Side-chain swaps in a minibinder against 8-oxo-dGTP diphosphatase

The target is 8-oxo-dGTP diphosphatase from Nocardioides.

Target sequence: MNTRATDWSERFPRLFQDAYVDYAAARTSYVEGAAPEDLTTRLHVVAVTDRAEVVVCRDAQGGRFLPGGTRELGESLRDLAERELMEEAGAVLSGDLVHFSSHRADSELAEPYRAHFAHPRTFWGYAVGRVRVTGPPSNPLDGEDIVEVLTLRPSAAADYLAEEEPLHADVLRHADALGLIQGS

Starting binder sequence: GLSMESKREIRKQFRGMVRDRGYDRLDEDEVVDLMAELLDRIGIDLDRDDPDFVELVASMYAWAQKYRAALR

The two are predicted to dock like this:
Amino acid sequence: MNTRATDWSERFPRLFQDAYVDYAAARTSYVEGAAPEDLTTRLHVVAVTDRAEVVVCRDAQGGRFLPGGTRELGESLRDLAERELMEEAGAVLSGDLVHFSSHRADSELAEPYRAHFAHPRTFWGYAVGRVRVTGPPSNPLDGEDIVEVLTLRPSAAADYLAEEEPLHADVLRHADALGLIQGS
Amino acid sequence: GLSMESKREIRKQFRGMVRDRGYDRLDEDEVVDLMAELLDRIGIDLDRDDPDFVELVASMYAWAQKYRAALR
């Protein structure tokens, strides 16, 4: 049987549109599949509770986002996810991460954005993680000042994110369309 | 101007710089100078009277006062 794969770029054109990201001086492309771990410098997590709700965050400046952030020296991607989930959402992973996409970033800078990053190509990854929310975000002094953490059904979570971070909303919708939130 | 995501990331980098350099205290002029240094390093050209620059400085000065107090 000859079956064509779904072309997600038709459904999520904003997500798949190549872009330029000024703080990284990088051109980005959204790509499907797990990125090489050694080249992955960021991770954001579609964190799903046992009730199939998605964790979303808001900071004191009004930003809305999926929990995640930049990889620190010596961290695995799981270490990064565990740290950011606790810092931003008060949540713990209850299983393995399912990496499903990334922004592939090609930097125009002469030197890497941080000394321990690969350069000039890096990946800013996205993964689904099963979580249990155990309390408030730990909110460390050098992290974002998180003022709201919600667990919402996927469509409501995407709408919440779209207010300030339409790319994260589309990442969430892509994970949902792949069947990763309900469990496959 | 700068997106919300860009400002969030710039703030994160600024906080990292302050932590890594071991500042005990930052006055507002030092915050201005450090912010200008950071933006120059990553290739973002903002005048010091640009609303985004003013916003970044204001937020990081407020943060720096809170950070210093918490380290005691």
């Amino acid at each position: 049987m000859n079956t064509r794969a779904t072309d997600w770029s038709e459904r999520f054109p904003r997500l798949f549109q190549d872009a330029y990201v000024d703080y990284a001086a990088a051109r980005t492309s959204y790509v499907e599949g797990a990125a090489p771990e050694d080249l992955t410098t960021r991770l954001h997590v579609v964190a799903v509770t046992d009730r199939a709700e998605v964790v979303v965050c808001r900071d004191a400046q009004g930003g809305r986002f999926l929990p995640g952030g930049t990889r620190e020296l010596g961290e695995s991607l799981r270490d990064l996810a565990e740290r950011e989930l606790m810092e931003e959402a008060g949540a713990v992973l209850s299983g393995d991460l399912v990496h499903f996409s990334s922004h592939r970033a090609d930097s125009e800078l002469a030197e890497p954005y941080r000394a321990h990053f690969a350069h000039p190509r890096t990946f800013w990854g996205y993964a689904v993680g099963r979580v249990r929310v155990t309390g408030p975000p730990s909110n460390p002094l050098d992290g974002e000042d998180i003022v709201e953490v919600l667990t919402l059904r996927p469509s409501a979570a995407a709408d919440y994110l779209a207010e300030e971070e339409p790319l994260h909303a589309d990442v969430l919708r892509h994970a949902d369309a792949l069947g990763l939130i309900q469990g496959s | 101007g700068l997106s919300m995501e860009s400002k969030r990331e710039i703030r994160k980098q600024f906080r990292g710089m302050v932590r890594d350099r071991g500042y005990d205290r930052l006055d507002e002029d030092e915050v201005v100078d450090l912010m200008a240094e950071l933006l120059d390093r990553i290739g973002i050209d903002l005048d010091r009277d640009d609303p985004d620059f003013v916003e970044l400085v204001a937020s990081m000065y407020a943060w720096a006062q809170k950070y210093r107090a918490a380290l005691r």

All structures and binding outcomes here are computed predictions, untested by experiment.

Round 1 applies E5T+S6D to the starting design, the first reference. In binder helix 1, Glu5 hydrogen-bonds to target Tyr23 and lies near target Glu165, while Ser6 hydrogen-bonds to target Asp22. Predicted binding is essentially unchanged, and the reference stays. Thr5 hydrogen-bonds to Glu165, but Asp6 sits beside Asp22, so one charge repulsion may simply replace another.

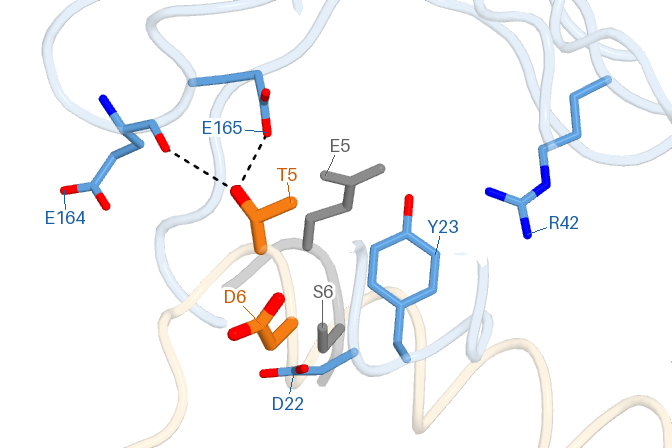
E5T+S6D (old side chains gray, new orange) with target Asp22, Tyr23 and Glu165 (blue). In every panel, a dashed line is a polar contact in that particular model; the text counts only contacts that most of the models share.

Round 2 tests Q13V+I44F+A70F. Binder Gln13 hydrogen-bonds to target Tyr113, loop residue Ile44 rests against target Asp22 and Tyr23, and Ala70 in helix 3 meets target Leu141. The variant ranks lower. No reliable bound arrangement emerges, so contacts cannot explain the loss.

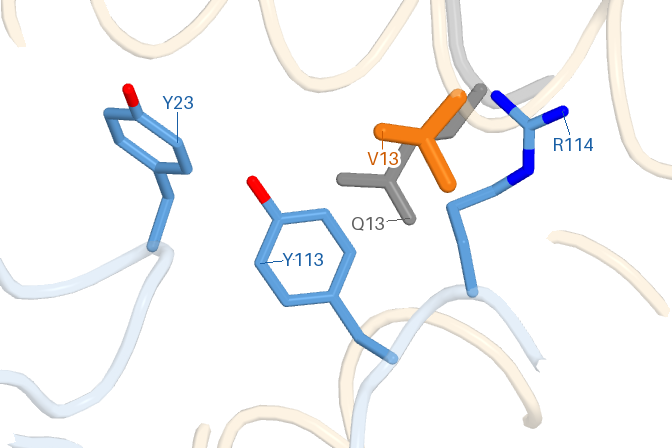
Q13V with target Tyr23, Tyr113 and Arg114.

Round 3 makes L2M+E9I+I44P. Binder Leu2 grazes target Asp22, Glu9 lies against target Tyr23, and Ile44 touches both. The design ranks about level and is not kept. Ile9 contacts target Tyr23 and Arg42, while Met2 and Pro44 make no lasting contact. Added packing may offset the loss of hydrogen bonds from binder Glu5 and Ser6.

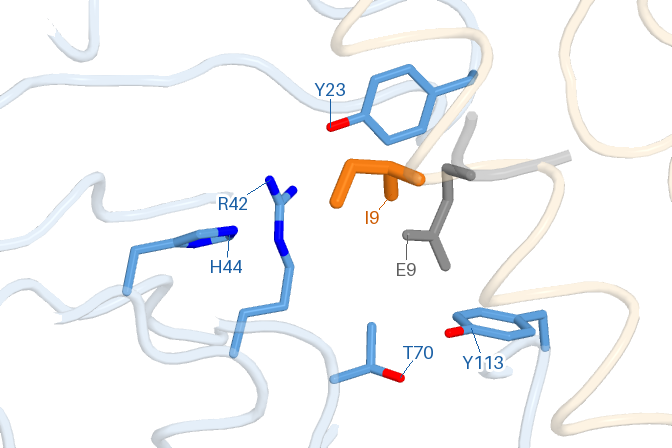
E9I with target Tyr23, Arg42 and His44.

Round 4 introduces E9W+K12R+I42K. Binder Glu9 and Ile42, the latter in helix 2, both contact target Tyr23, and Lys12 forms a salt bridge with target Glu84. The result is a large predicted loss. The binder cannot be placed with confidence, though crowding and a new positive charge around Tyr23 are plausible causes.

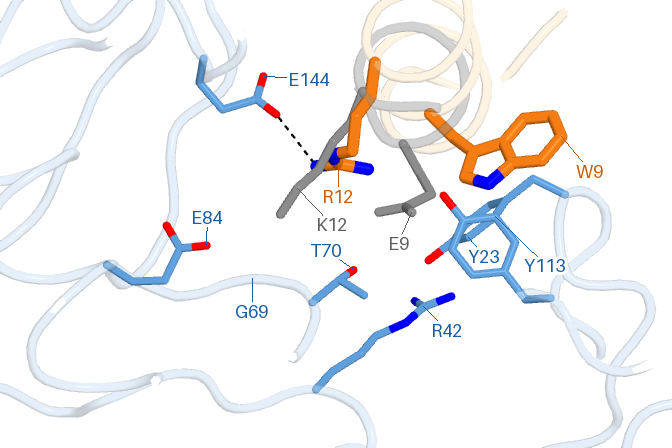
E9W+K12R with target Tyr23, Arg42 and Glu84.

Round 5 examines R8E+R15K+K66E. Binder Arg8, Arg15 and Lys66 form salt bridges with target Glu165, Glu144 and Asp145, respectively. Together the swaps are predicted to destabilize the complex severely. The new contacts are uncertain, but two charge reversals facing acidic residues probably turn attraction into repulsion.

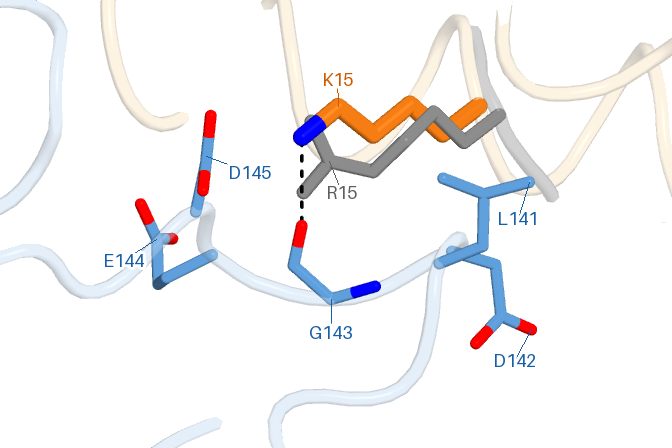
R15K with target Asp142, Gly143 and Glu144.

Round 6 tries G16F+W63Q. Binder Gly16 in helix 1 has no lasting target contact, and Trp63 in helix 3 hydrogen-bonds to the backbone of target Leu141. Predicted binding is greatly improved, and this design becomes the reference. Phe16 lies against target Arg114, and Gln63 bonds to the backbones of both Leu141 and Gly143, although binder Arg19 loses its salt bridge to target Asp142. The ring may fill empty space while the flexible amide suits the target loop, but their contributions cannot be separated.

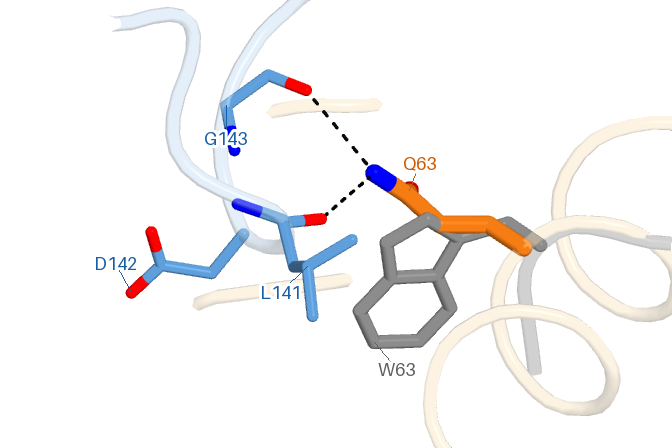
W63Q with target Leu141, Asp142 and Gly143.

Round 7 alters helix 3 with K66R+R68H+A69E. Binder Lys66 pairs with target Asp145, whereas Arg68 and Ala69 have no regular target partner. The variant ranks higher and is carried forward. Arg66 keeps the salt bridge, and the other two remain off the interface. Elsewhere, binder Phe16 reaches target Thr70 and binder Asp20 pairs with target Arg114, which also comes near the like-charged binder Arg19. The benefit may therefore be indirect.

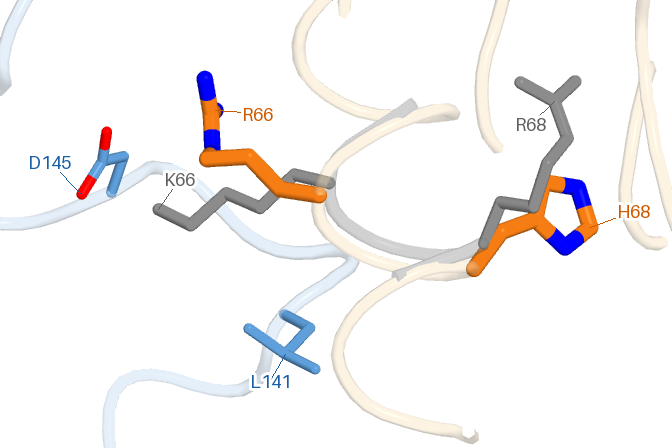
K66R+R68H with target Leu141 and Asp145.

Round 8 tests S6Y+I10F. Binder Ser6 hydrogen-bonds to target Asp22, and Ile10 only brushes target Tyr23. Predicted binding is sharply reduced. There is no dependable model of the complex, but two aromatic rings may be too bulky for this patch.

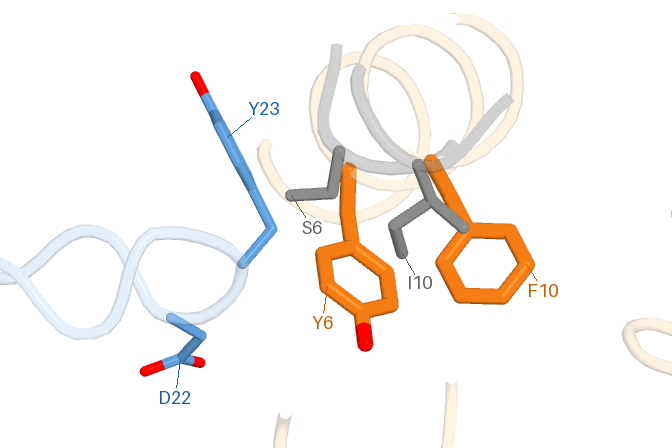
S6Y+I10F with target Asp22 and Tyr23.

Round 9 makes E9Y+F16M+Q63L. Binder Glu9 contacts target Tyr23 and now pairs with target Arg42, Phe16 rests on target Thr70 and Arg114, and Gln63 bonds to the target backbone at Leu141 and Gly143. This combination ranks far lower. Its binding geometry is unresolved. Tyrosine cannot keep the salt bridge, nor leucine the side-chain hydrogen bonds, and either could contribute.

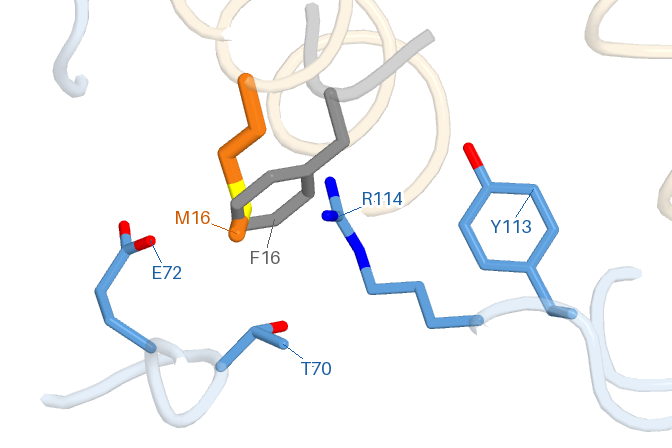
F16M with target Thr70, Glu72, Tyr113 and Arg114.

Round 10 applies Q13V+Y67V. Binder Gln13 hydrogen-bonds to the backbone of target Tyr23 and touches target Tyr113, while Tyr67 lies against target Leu141. A predicted loss follows. Val13 still touches Tyr113, and Val67 contacts target Leu141 and Asp142. Since packing survives, the missing hydrogen bond at position 13 is a possible cause.

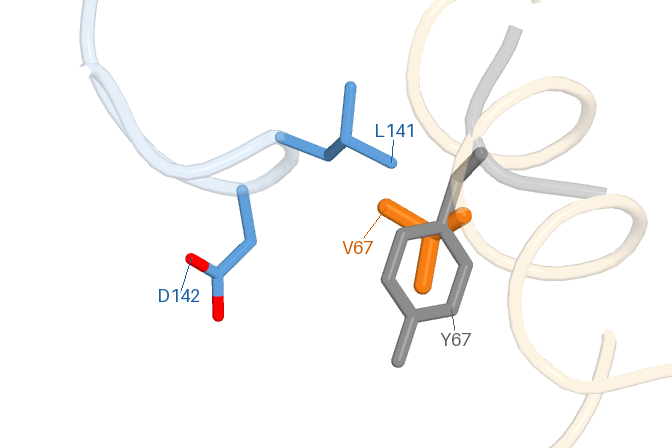
Y67V with target Leu141 and Asp142.

Round 11 introduces E5K+R11F. Binder Glu5 bonds to target Tyr23 beside Glu165, and Arg11 pairs with target Asp59 and touches Gln61. The swaps are predicted to destabilize the complex. Lys5 gains a salt bridge to Glu165 but lacks the Tyr23 hydrogen bond, binder Arg8 loses its own bridge to Glu165, and Phe11 finds no stable partner. The new charge pair seems to displace an existing one while the Asp59 pair is lost outright.

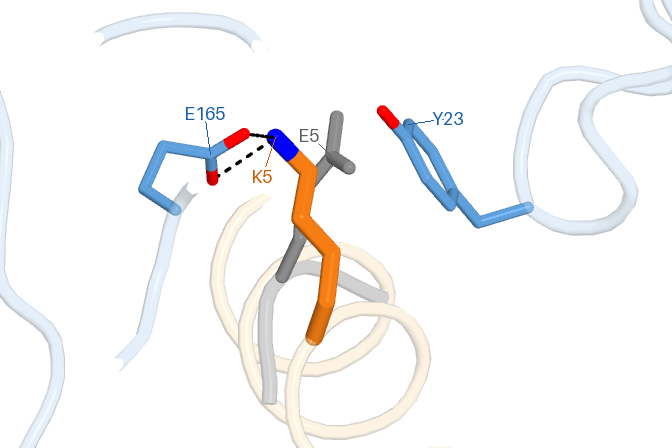
E5K with target Tyr23 and Glu165.

Round 12 examines L2Q+E5S+I10L. Binder Leu2 and Ile10 lightly touch target Asp22 and Tyr23, respectively, and Glu5 contacts target Tyr23 and Glu165. The design ranks much lower. Leu10 settles against Tyr23, but Gln2 holds no contact, Ser5 hardly reaches Glu165, and binder Arg15 leaves target Gly143. Glu5's hold on Tyr23 may matter, although threonine was tolerated alongside S6D, and the contacts do not fully explain so large a drop.

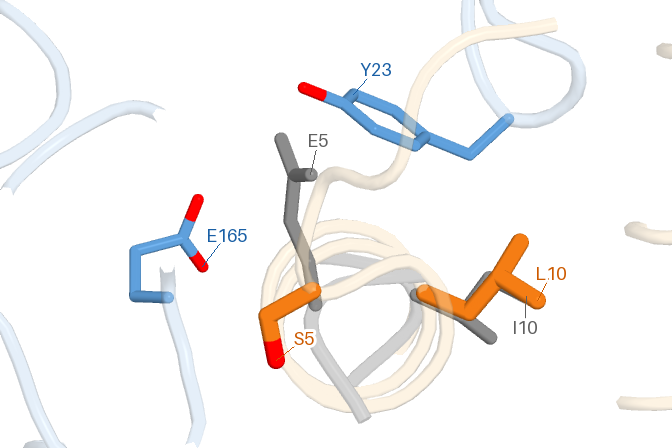
E5S+I10L with target Tyr23 and Glu165.

Round 13 tries M4L+S59L. Binder Met4 rests on target Gly63, and Ser59 in helix 3 skims target Gln61. The pair brings a predicted gain and becomes the reference. Leu4 contacts target Gly62 and Glu164, and Leu59 lies against Gln61. Binder Arg11 adds a salt bridge to target Glu144 and binder Phe16 reaches target Tyr113, while binder Arg66 releases target Asp145. Closer nonpolar packing may seat the two helices better.

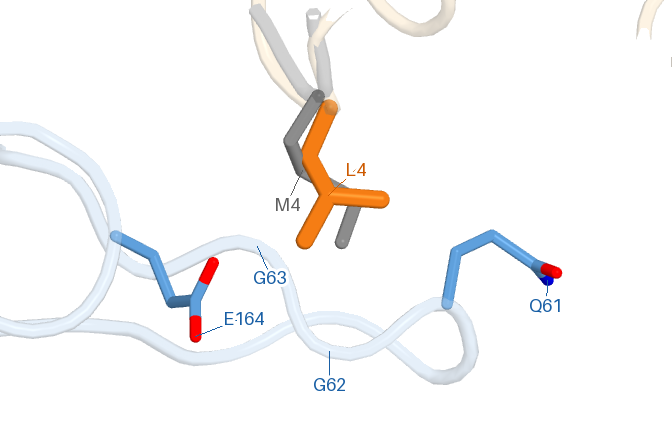
M4L with target Gln61, Gly62, Gly63 and Glu164.

Round 14 makes Q13A+M35V+A70S. Binder Gln13 engages target Tyr113 and the Tyr23 backbone, Met35 in helix 2 has no persistent target contact, and Ala70 grazes target Leu141. Predicted binding is greatly reduced. Ala13 retains only the Tyr113 contact, Val35 stays off the interface, and Ser70 meets Leu141. Binder Arg15 loses target Gly143 and Glu144, and binder Phe16 loses Tyr113. Removing the Gln13 hydrogen bond may loosen helix 1, though Val35 could also disturb the fold.

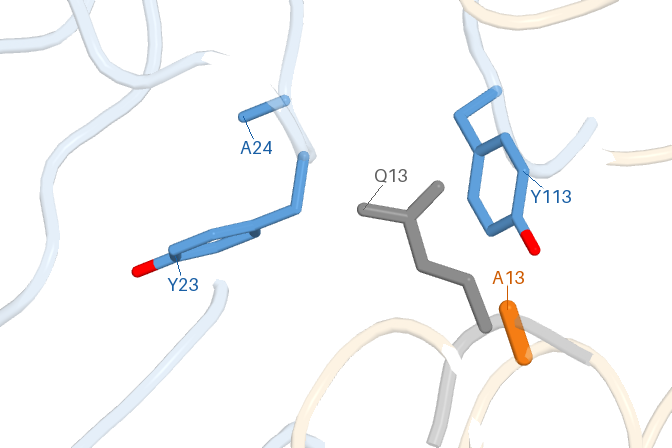
Q13A with target Tyr23, Ala24 and Tyr113.

Round 15 tests R8H+E9I+R15H. Binder Arg8, Glu9 and Arg15 form salt bridges with target Glu165, Arg42 and Glu144, respectively. A large predicted loss results, with no trustworthy placement of the binder. Histidine is shorter than arginine and mostly neutral, so it probably cannot sustain those pairs. E9I was tolerated in round 3, albeit in a different background, which points toward the arginine swaps.

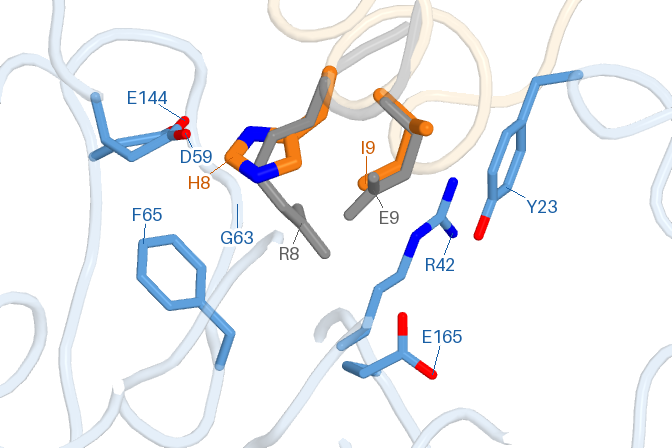
R8H+E9I with target Tyr23, Arg42, Phe65 and Glu165.

The best design is the round 13 reference, which carries M4L+G16F+S59L+W63Q+K66R+R68H+A69E and ranks far higher than the start.

Final binder sequence: GLSLESKREIRKQFRFMVRDRGYDRLDEDEVVDLMAELLDRIGIDLDRDDPDFVELVALMYAQAQRYHEALR

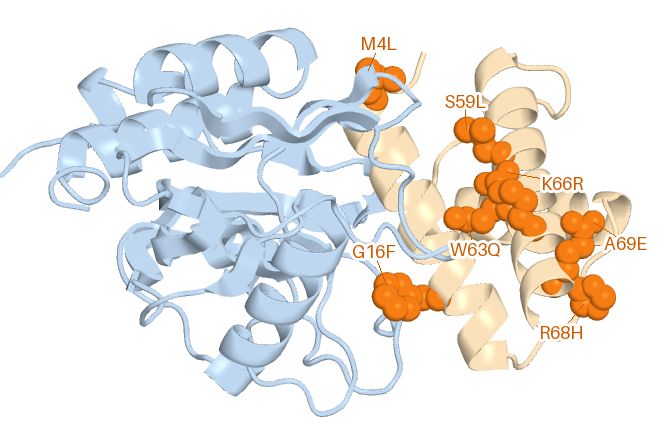
The final complex, with the target pale blue, the binder pale orange and the swapped side chains as orange spheres.

The predictions favor a binder whose helix 1 presents long, positive side chains to the target's acidic residues: Arg8 to Glu165, Arg11 to Asp59 and Glu144, and Arg15 to Glu144. Around target Asp22 and Tyr23, they favor keeping the hydrogen bonds of binder Glu5, Ser6 and Gln13, supported by Ile42 and Ile44, with binder Glu9 paired to target Arg42. Positions 5, 6 and 9 nonetheless tolerate some alternatives.

The higher-ranking designs add an aromatic ring at binder position 16 against target Thr70, Tyr113 and Arg114, an amide at 63 for the backbone of target Leu141 and Gly143, and leucines at 4 and 59 near target Gln61 and Gly62. These swaps arrive in groups, so no single one can claim the gain. With the same caveat, the predictions disfavor replacing binder Arg8, Arg11 or Arg15, shortening Gln13 to a nonpolar residue, and placing bulky aromatics at binder positions 6, 9 or 10.